# Fitting a nanobody to an ACT domain-containing protein

The starting design is a nanobody (VHH) that lies across the strands of an ACT domain-containing protein from Rhodospirillales, with its CDR3 loop reaching a helix.

Target sequence, possibly one domain of the protein: MSDDVQSTVSVRFMLDADVAPGLLSRLLQPYAKRDLVPDRMWSHRAGDILHVEIAMEAMPAEYVHVVEGNLRQVVGVRNVVRIARPCLRQVA

Starting binder: QLQLVESGGGLVQAGGSMRLSCAASGSISNYPYGWHRQAPGKQRELVAAIGIIIGGADDSVKGRFTISRDNTKNTVYLQMNSLKVEDTAVYYCARLRTSSSDPTYWGQGTQVTVSS

Backbone model:
């Protein structure tokens, strides 16, 4: 029986990318490939730059760095910043 | 060798505000930065991070803390509002790797003490 409450992190990735068709779909592929569903996603266009934030409250810790790396390699992404808090379950 | 020097800490009453500064010995323009904190007996935790343009704060301080940068002054800032006693900690500035968000250079830290 698997234990589903350990080795997870609350993680947000914030990124800046060149505006391009299909960019948002490509940013979601690292999640879909691993059967992960983000809890929140935002994007905002400022001229030729798209600001994107993708958040997941309980990402398996083993996937955090590989998802970050995949996001950094999407064509058009200029920078990725990770905000993460390990081992989160609702703080009482 | 990059050096980071934090300043602006001190004693503040709960509900108050404080701005921390992180002065870098070289250009900050192409690197992401983070502010971390460590309370006594706890692990160092990231409270805010900023990329080249966009920044954000950890949910525990969201709406109260804002990270910013001034590339012309090679300085990263942390504006802290509505301070709480639980925000008491040593605050550290860090440069993050461009290939990951892991810290590679740390400052020496500045103490923030919030009294009730």

Numbering is sequential along each chain and follows no antibody scheme. All structures and changes in binding come from a computational model's assessment of predicted interfaces, not from measurement.

In CDR2, binder I52 rests against target N79, I53 and I54 meet target H51, and the backbones of I53 and A57 hydrogen-bond to target D16 and R12, respectively. Binder P32, in CDR1, touches target V81, while binder L46 and A49 touch target I83.

Arginines dominate the polar contacts. Target R85 forms salt bridges with binder E45 and D58, target R12 with binder D59, and target R82 with binder D102. On the helix, target R72 hydrogen-bonds to the CDR3 backbone from T98 to S101.

Each step mutates the current lead, meaning the best binder so far, and is compared with it.

## Step 1: Position 58

With D to Y at position 58, predicted binding is much weaker. The aspartate forms a salt bridge with target R85, whereas the variant cannot be placed reliably on the target. Lost charge, added bulk or both may be responsible. The starting design remains the current lead.

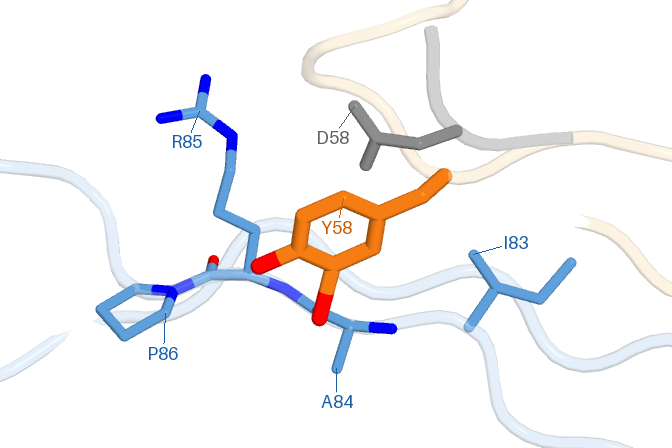
D to Y at position 58, with the old side chain gray, the new one orange, and target I83, A84, R85 and P86 blue. Throughout, dashed lines are the polar contacts of just the one model drawn; only those that persist from model to model count as bonds in the text.

## Step 2: Positions 55 and 99

Combining G to A at position 55 with S to Y at position 99 weakens predicted binding sharply. In the current lead, G55 grazes target M14 and the S99 backbone bonds to target R72. The variant has no dependable modelled arrangement, and neither mutation can be singled out. Both are dropped.

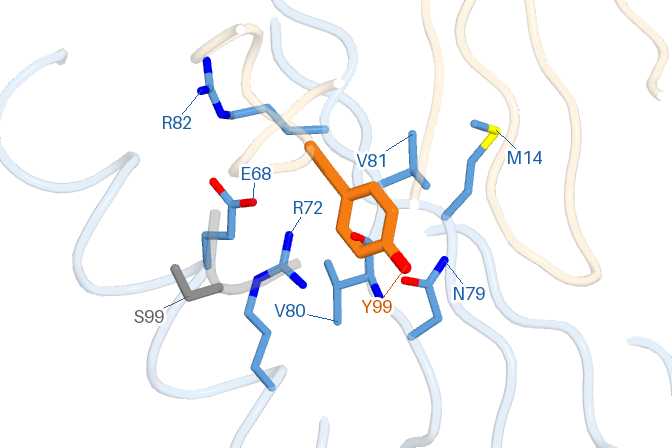
S to Y at position 99, overlaid on the earlier pose, with target residues including E68, R72 and N79.

## Step 3: Positions 32 and 51

P to L at position 32 and G to N at position 51 give much weaker predicted binding. Beforehand, binder P32 rests on target V81, and G51 lightly touches target N79 and V81. The variant's placement is uncertain, so contacts cannot explain the loss. The current lead stands.

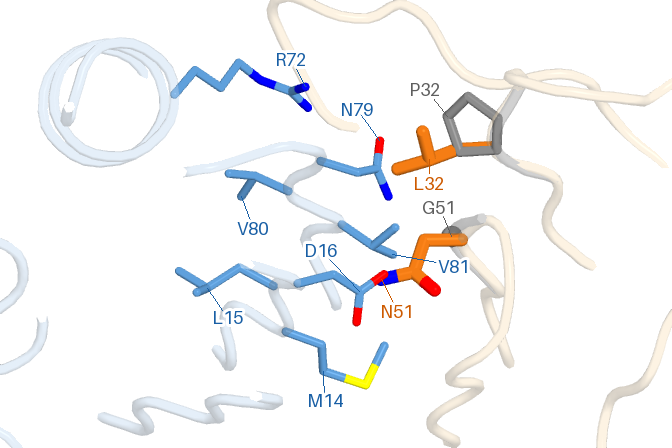
P to L at position 32 and G to N at position 51, overlaid on the earlier pose near target M14, D16, N79 and V81.

## Step 4: Positions 51 and 102

After G to L at position 51 and D to E at position 102, predicted binding is far weaker. Binder G51 has only glancing contact with target N79 and V81, while D102 pairs with target R82. Glutamate keeps the charge but reaches farther. With simultaneous mutations and no trustworthy pose, the cause stays open, and the pair is discarded.

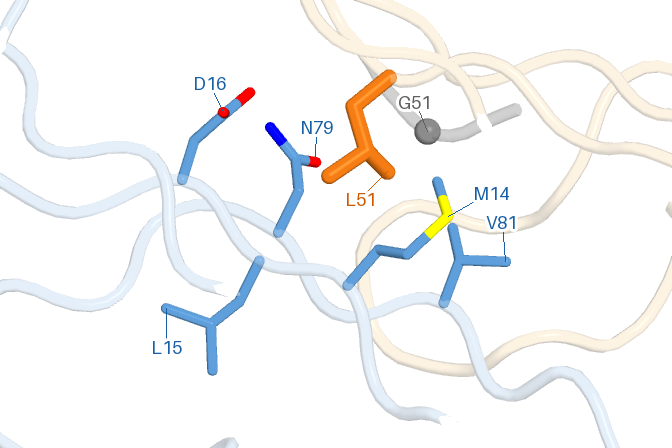
G to L at position 51, with target M14, L15, D16, N79 and V81.

## Step 5: Positions 52 and 98

I to L at position 52 and T to S at position 98 make predicted binding stronger. Where binder I52 lies against target N79, L52 lies against target D16 and bonds to it through its backbone. Binder S98 keeps the backbone bond to target R72.

The gain comes despite lost hydrogen bonds from binder S100 to target R72 and from binder S101 to target E68 and R72. A better seating of CDR2 is plausible, but neither mutation is isolated. Both enter the current lead.

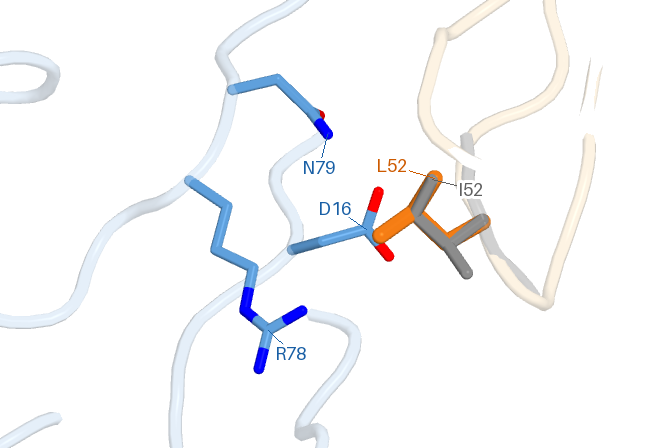
I to L at position 52, with the earlier binder overlaid on the variant's pose beside target D16, R78 and N79.

## Step 6: Position 100

S to G at position 100 leaves predicted binding much weaker. The serine has no persistent target contact in the current lead, and the glycine only brushes target V80. Nearby, however, binder S98 loses its backbone bond to target R72. Glycine may loosen the loop here, suggesting that a residue can matter by positioning its neighbours. S100 stays.

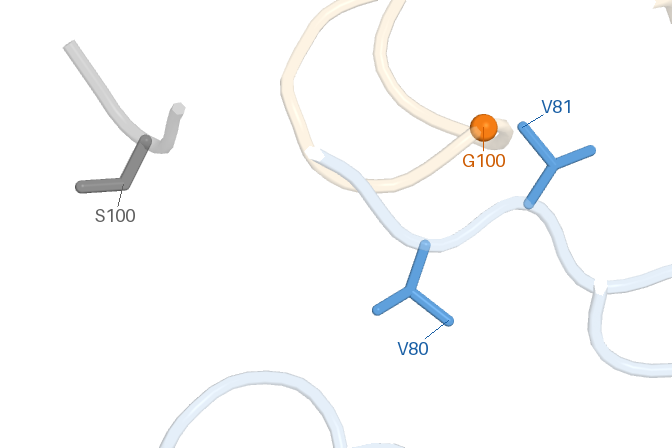
S to G at position 100, with the earlier binder overlaid on the variant's pose beside target V80 and V81.

## Step 7: Positions 52 and 54

When L to I at position 52 accompanies I to G at position 54, predicted binding is far weaker. Binder L52 engages target D16, and I54 sits against target W42, H44 and H51. Glycine has no side chain to cover those rings, which could matter, but the variant has no reliable pose and the effects are not separated. Neither mutation is kept.

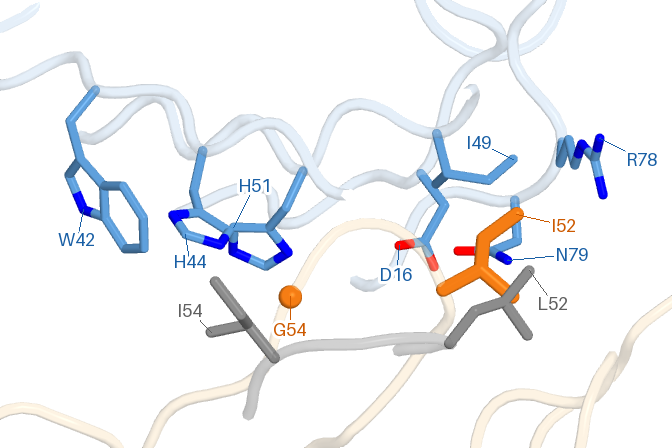
L to I at position 52 and I to G at position 54, overlaid on the earlier pose near target D16, W42, H44 and H51.

## Step 8: Positions 50 and 52

I to V at position 50 with L to I at position 52 yields weaker predicted binding. Local contacts do not explain it: V50 skims target M14 as I50 does, and I52 retains the contacts with target D16. Farther away, the salt bridge between binder D59 and target R12 disappears, which may contribute. The current lead is unchanged.

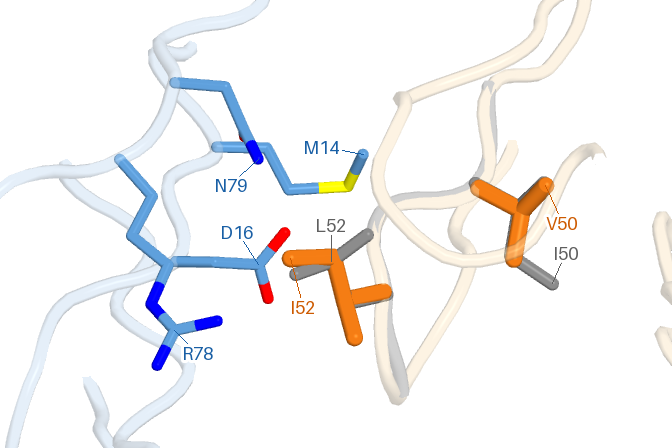
I to V at position 50 and L to I at position 52, with target M14, D16, R78 and N79.

## Step 9: Position 51

On its own, G to L at position 51 strengthens predicted binding. Glycine scarcely reaches target M14 and D16, whereas leucine nestles among target M14, L15, D16, H51 and V81. It probably fills a largely hydrophobic space on the strands, and it joins the current lead.

Step 4 includes the same mutation, but alongside another and in an earlier design. An unfavorable pair therefore need not rule out each of its members.

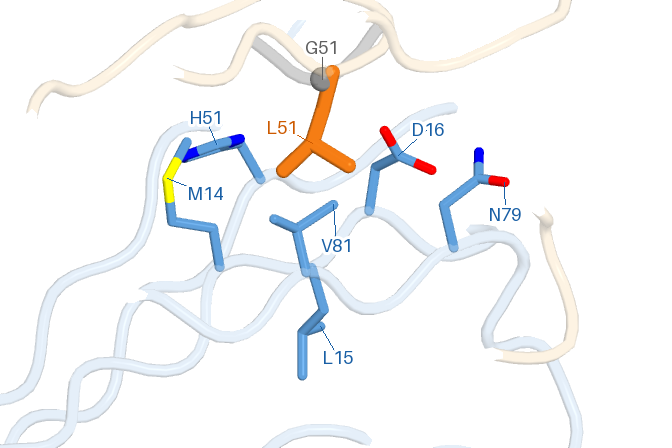
G to L at position 51, with target M14, L15, D16, H51, N79 and V81.

## Step 10: Position 54

With I to L at position 54, predicted binding is about the same. Both side chains lie against target W42, H44 and H51. They are equally large and nonpolar, so this patch seems to tolerate different branching. The current lead keeps I54.

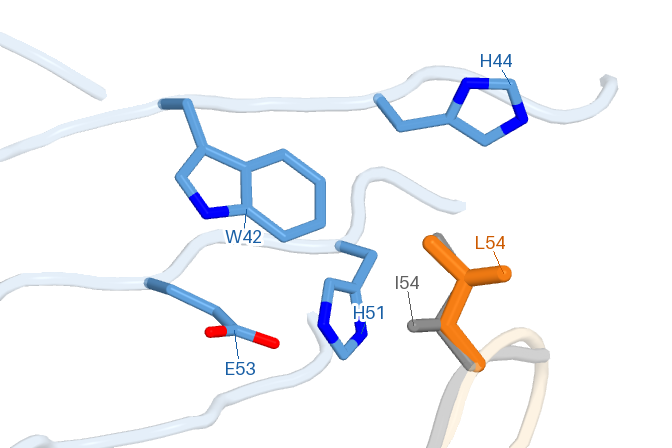
I to L at position 54, with target W42, H44, H51 and E53.

## Step 11: Positions 32 and 96

P to Y at position 32 plus L to G at position 96 makes predicted binding much weaker. Tyrosine keeps proline's contact with target N79 and adds target V81, and binder L52 gains contact with target I49. Meanwhile, glycine gives up the contact between binder L96 and target V81. That loss may outweigh the additions, or tyrosine may itself fit poorly. Both mutations are set aside.

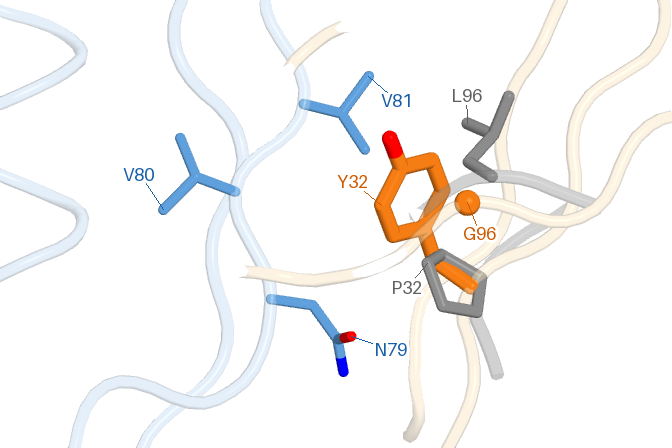
P to Y at position 32 and L to G at position 96, with target N79, V80 and V81.

## Step 12: Position 54

I to G at position 54 greatly weakens predicted binding. Without the side chain that meets target W42, H44 and H51, the binder finds no convincing placement. Unlike step 7, this isolates the mutation. Together with step 10, it suggests that the aromatic patch needs nonpolar bulk against it. I54 is retained.

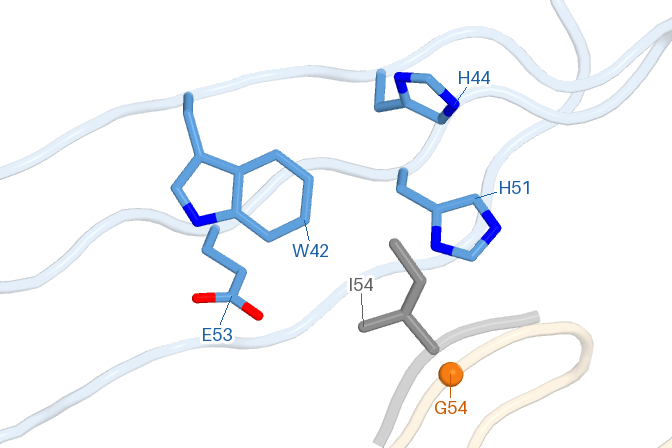
I to G at position 54, with target W42, H44, H51 and E53.

## Step 13: Positions 52 and 99

Following L to N at position 52 and S to Q at position 99, predicted binding is far weaker. Binder N52 touches target H51 instead of engaging target D16, while binder L51 and I53 lose contact with target H51 and A46, respectively. Binder Q99 grazes target R72, as serine does, and also target R78. The pattern suggests a disturbed CDR2, though either mutation could contribute. Neither is carried forward.

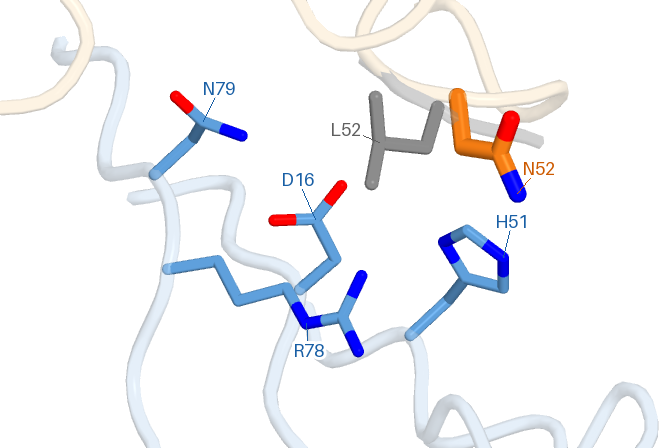
L to N at position 52, with target D16, H51, R78 and N79.

## Step 14: Positions 51 and 100

L to H at position 51 and S to W at position 100 produce much weaker predicted binding. A polar ring replaces the leucine lodged against target M14, L15 and V81, and a bulky ring replaces a serine whose backbone, in the current lead, bonds to target R72. Either could be disruptive, and the pose is too uncertain to tell. L51 and S100 remain.

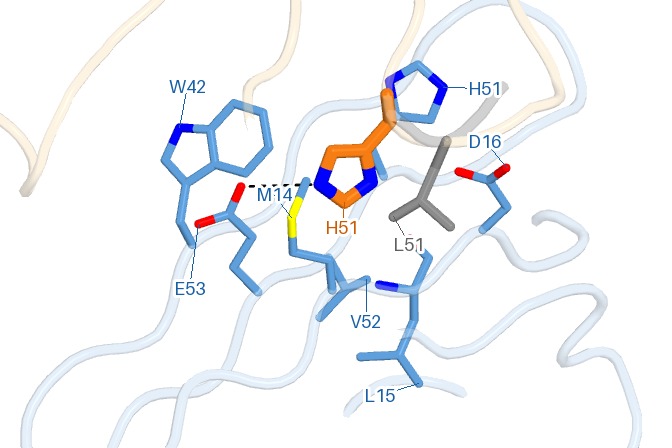
L to H at binder position 51, with target residues including M14, L15, D16 and H51.

## Step 15: Positions 57 and 99

Pairing A to D at position 57 with S to Y at position 99 weakens predicted binding greatly. Binder D57 preserves alanine's backbone bond to target R12, and Y99 turns a light touch on target R72 into a backbone bond. These contacts do not account for the result, and the current lead stands.

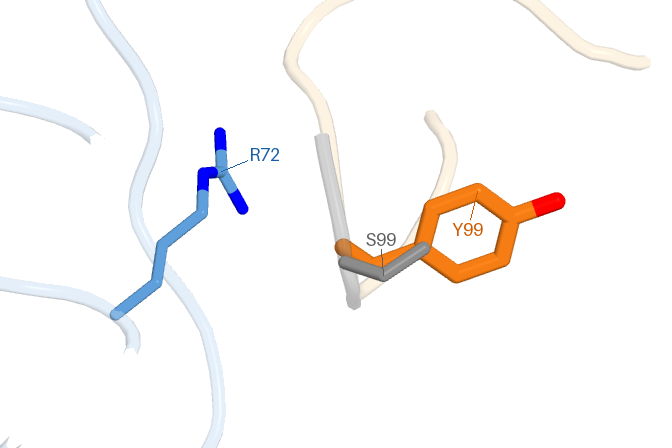
S to Y at position 99, with target R72.

## Step 16: Positions 49 and 98

With A to G at position 49 and S to T at position 98, predicted binding is much weaker. Binder A49 only skims target M14 and V81, while S98 bonds to target N79 and, through its backbone, to target R72. Extra flexibility at 49 or crowding at 98 might be responsible, but no reliable pose supports either idea. Both are dropped.

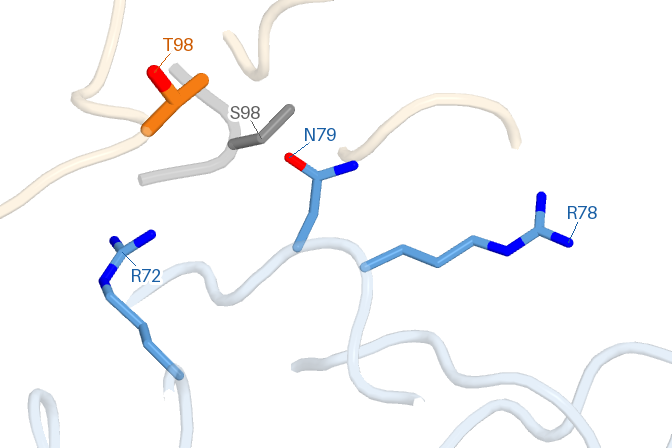
S to T at position 98, with target R72, R78 and N79.

## Step 17: Positions 32 and 101

P to I at position 32 together with S to G at position 101 gives stronger predicted binding. Isoleucine rests against target N79, as proline does. Glycine gives up serine's hydrogen bonds to target E68 and R72 and merely brushes target R72 and V80, while binder L51 loses contact with target H51. The contacts do not explain the gain, and neither mutation can take sole credit. Both pass into the current lead.

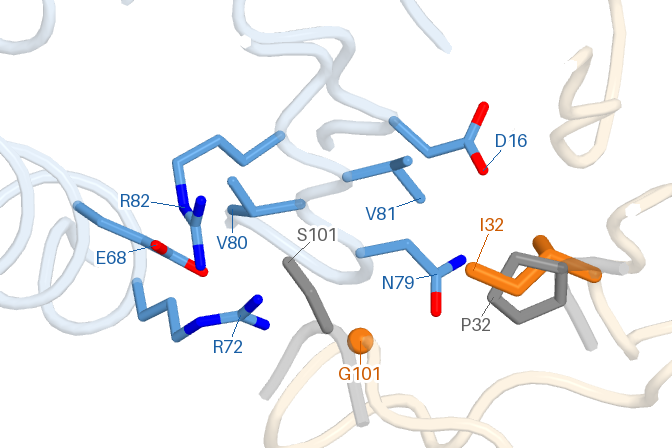
P to I at position 32 and S to G at position 101, with target residues including E68, R72, N79 and V80.

## The resulting design

The best design is that of step 17. It carries P to I at position 32, G to L at position 51, I to L at position 52, T to S at position 98 and S to G at position 101. Its predicted binding is much stronger than the starting design's, and its interface is modelled with confidence.

Final binder: QLQLVESGGGLVQAGGSMRLSCAASGSISNYIYGWHRQAPGKQRELVAAILLIIGGADDSVKGRFTISRDNTKNTVYLQMNSLKVEDTAVYYCARLRSSSGDPTYWGQGTQVTVSS

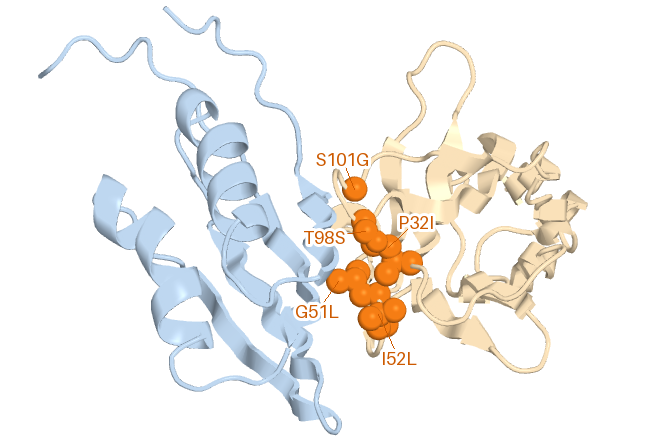
The whole final complex, with the target pale blue, the binder pale orange, and side chains that differ from the start as orange spheres.

## What this target wants from a binder

The predictions favor a hydrophobic CDR2 stretch across the target's strands. Binder L51 fits against target M14, L15, D16 and V81, binder L52 engages target D16, and binder I53 covers target A46 and I49. Position 54 suits isoleucine or leucine against target W42, H44 and H51. The evidence is clearest at binder positions 51 and 54, where single mutations isolate the effects.

Around this core, the favored design holds target R12 through binder D59 and the A57 backbone, and target R72 through the backbones of binder S98 and S100. It keeps binder D58, now against target I83. Binder I32, beside target N79, and G101 are supported only as a pair, as are L52 and S98.

The predictions argue against glycine at binder positions 54 or 100 and tyrosine at 58. Polar replacements at 51 or 52, larger residues at 99, and glycine at 49 or 96 also warrant caution, although each appears only alongside another mutation. Overall, the predictions favor nonpolar side chains on the strands and small CDR3 residues that present their backbone to target R72.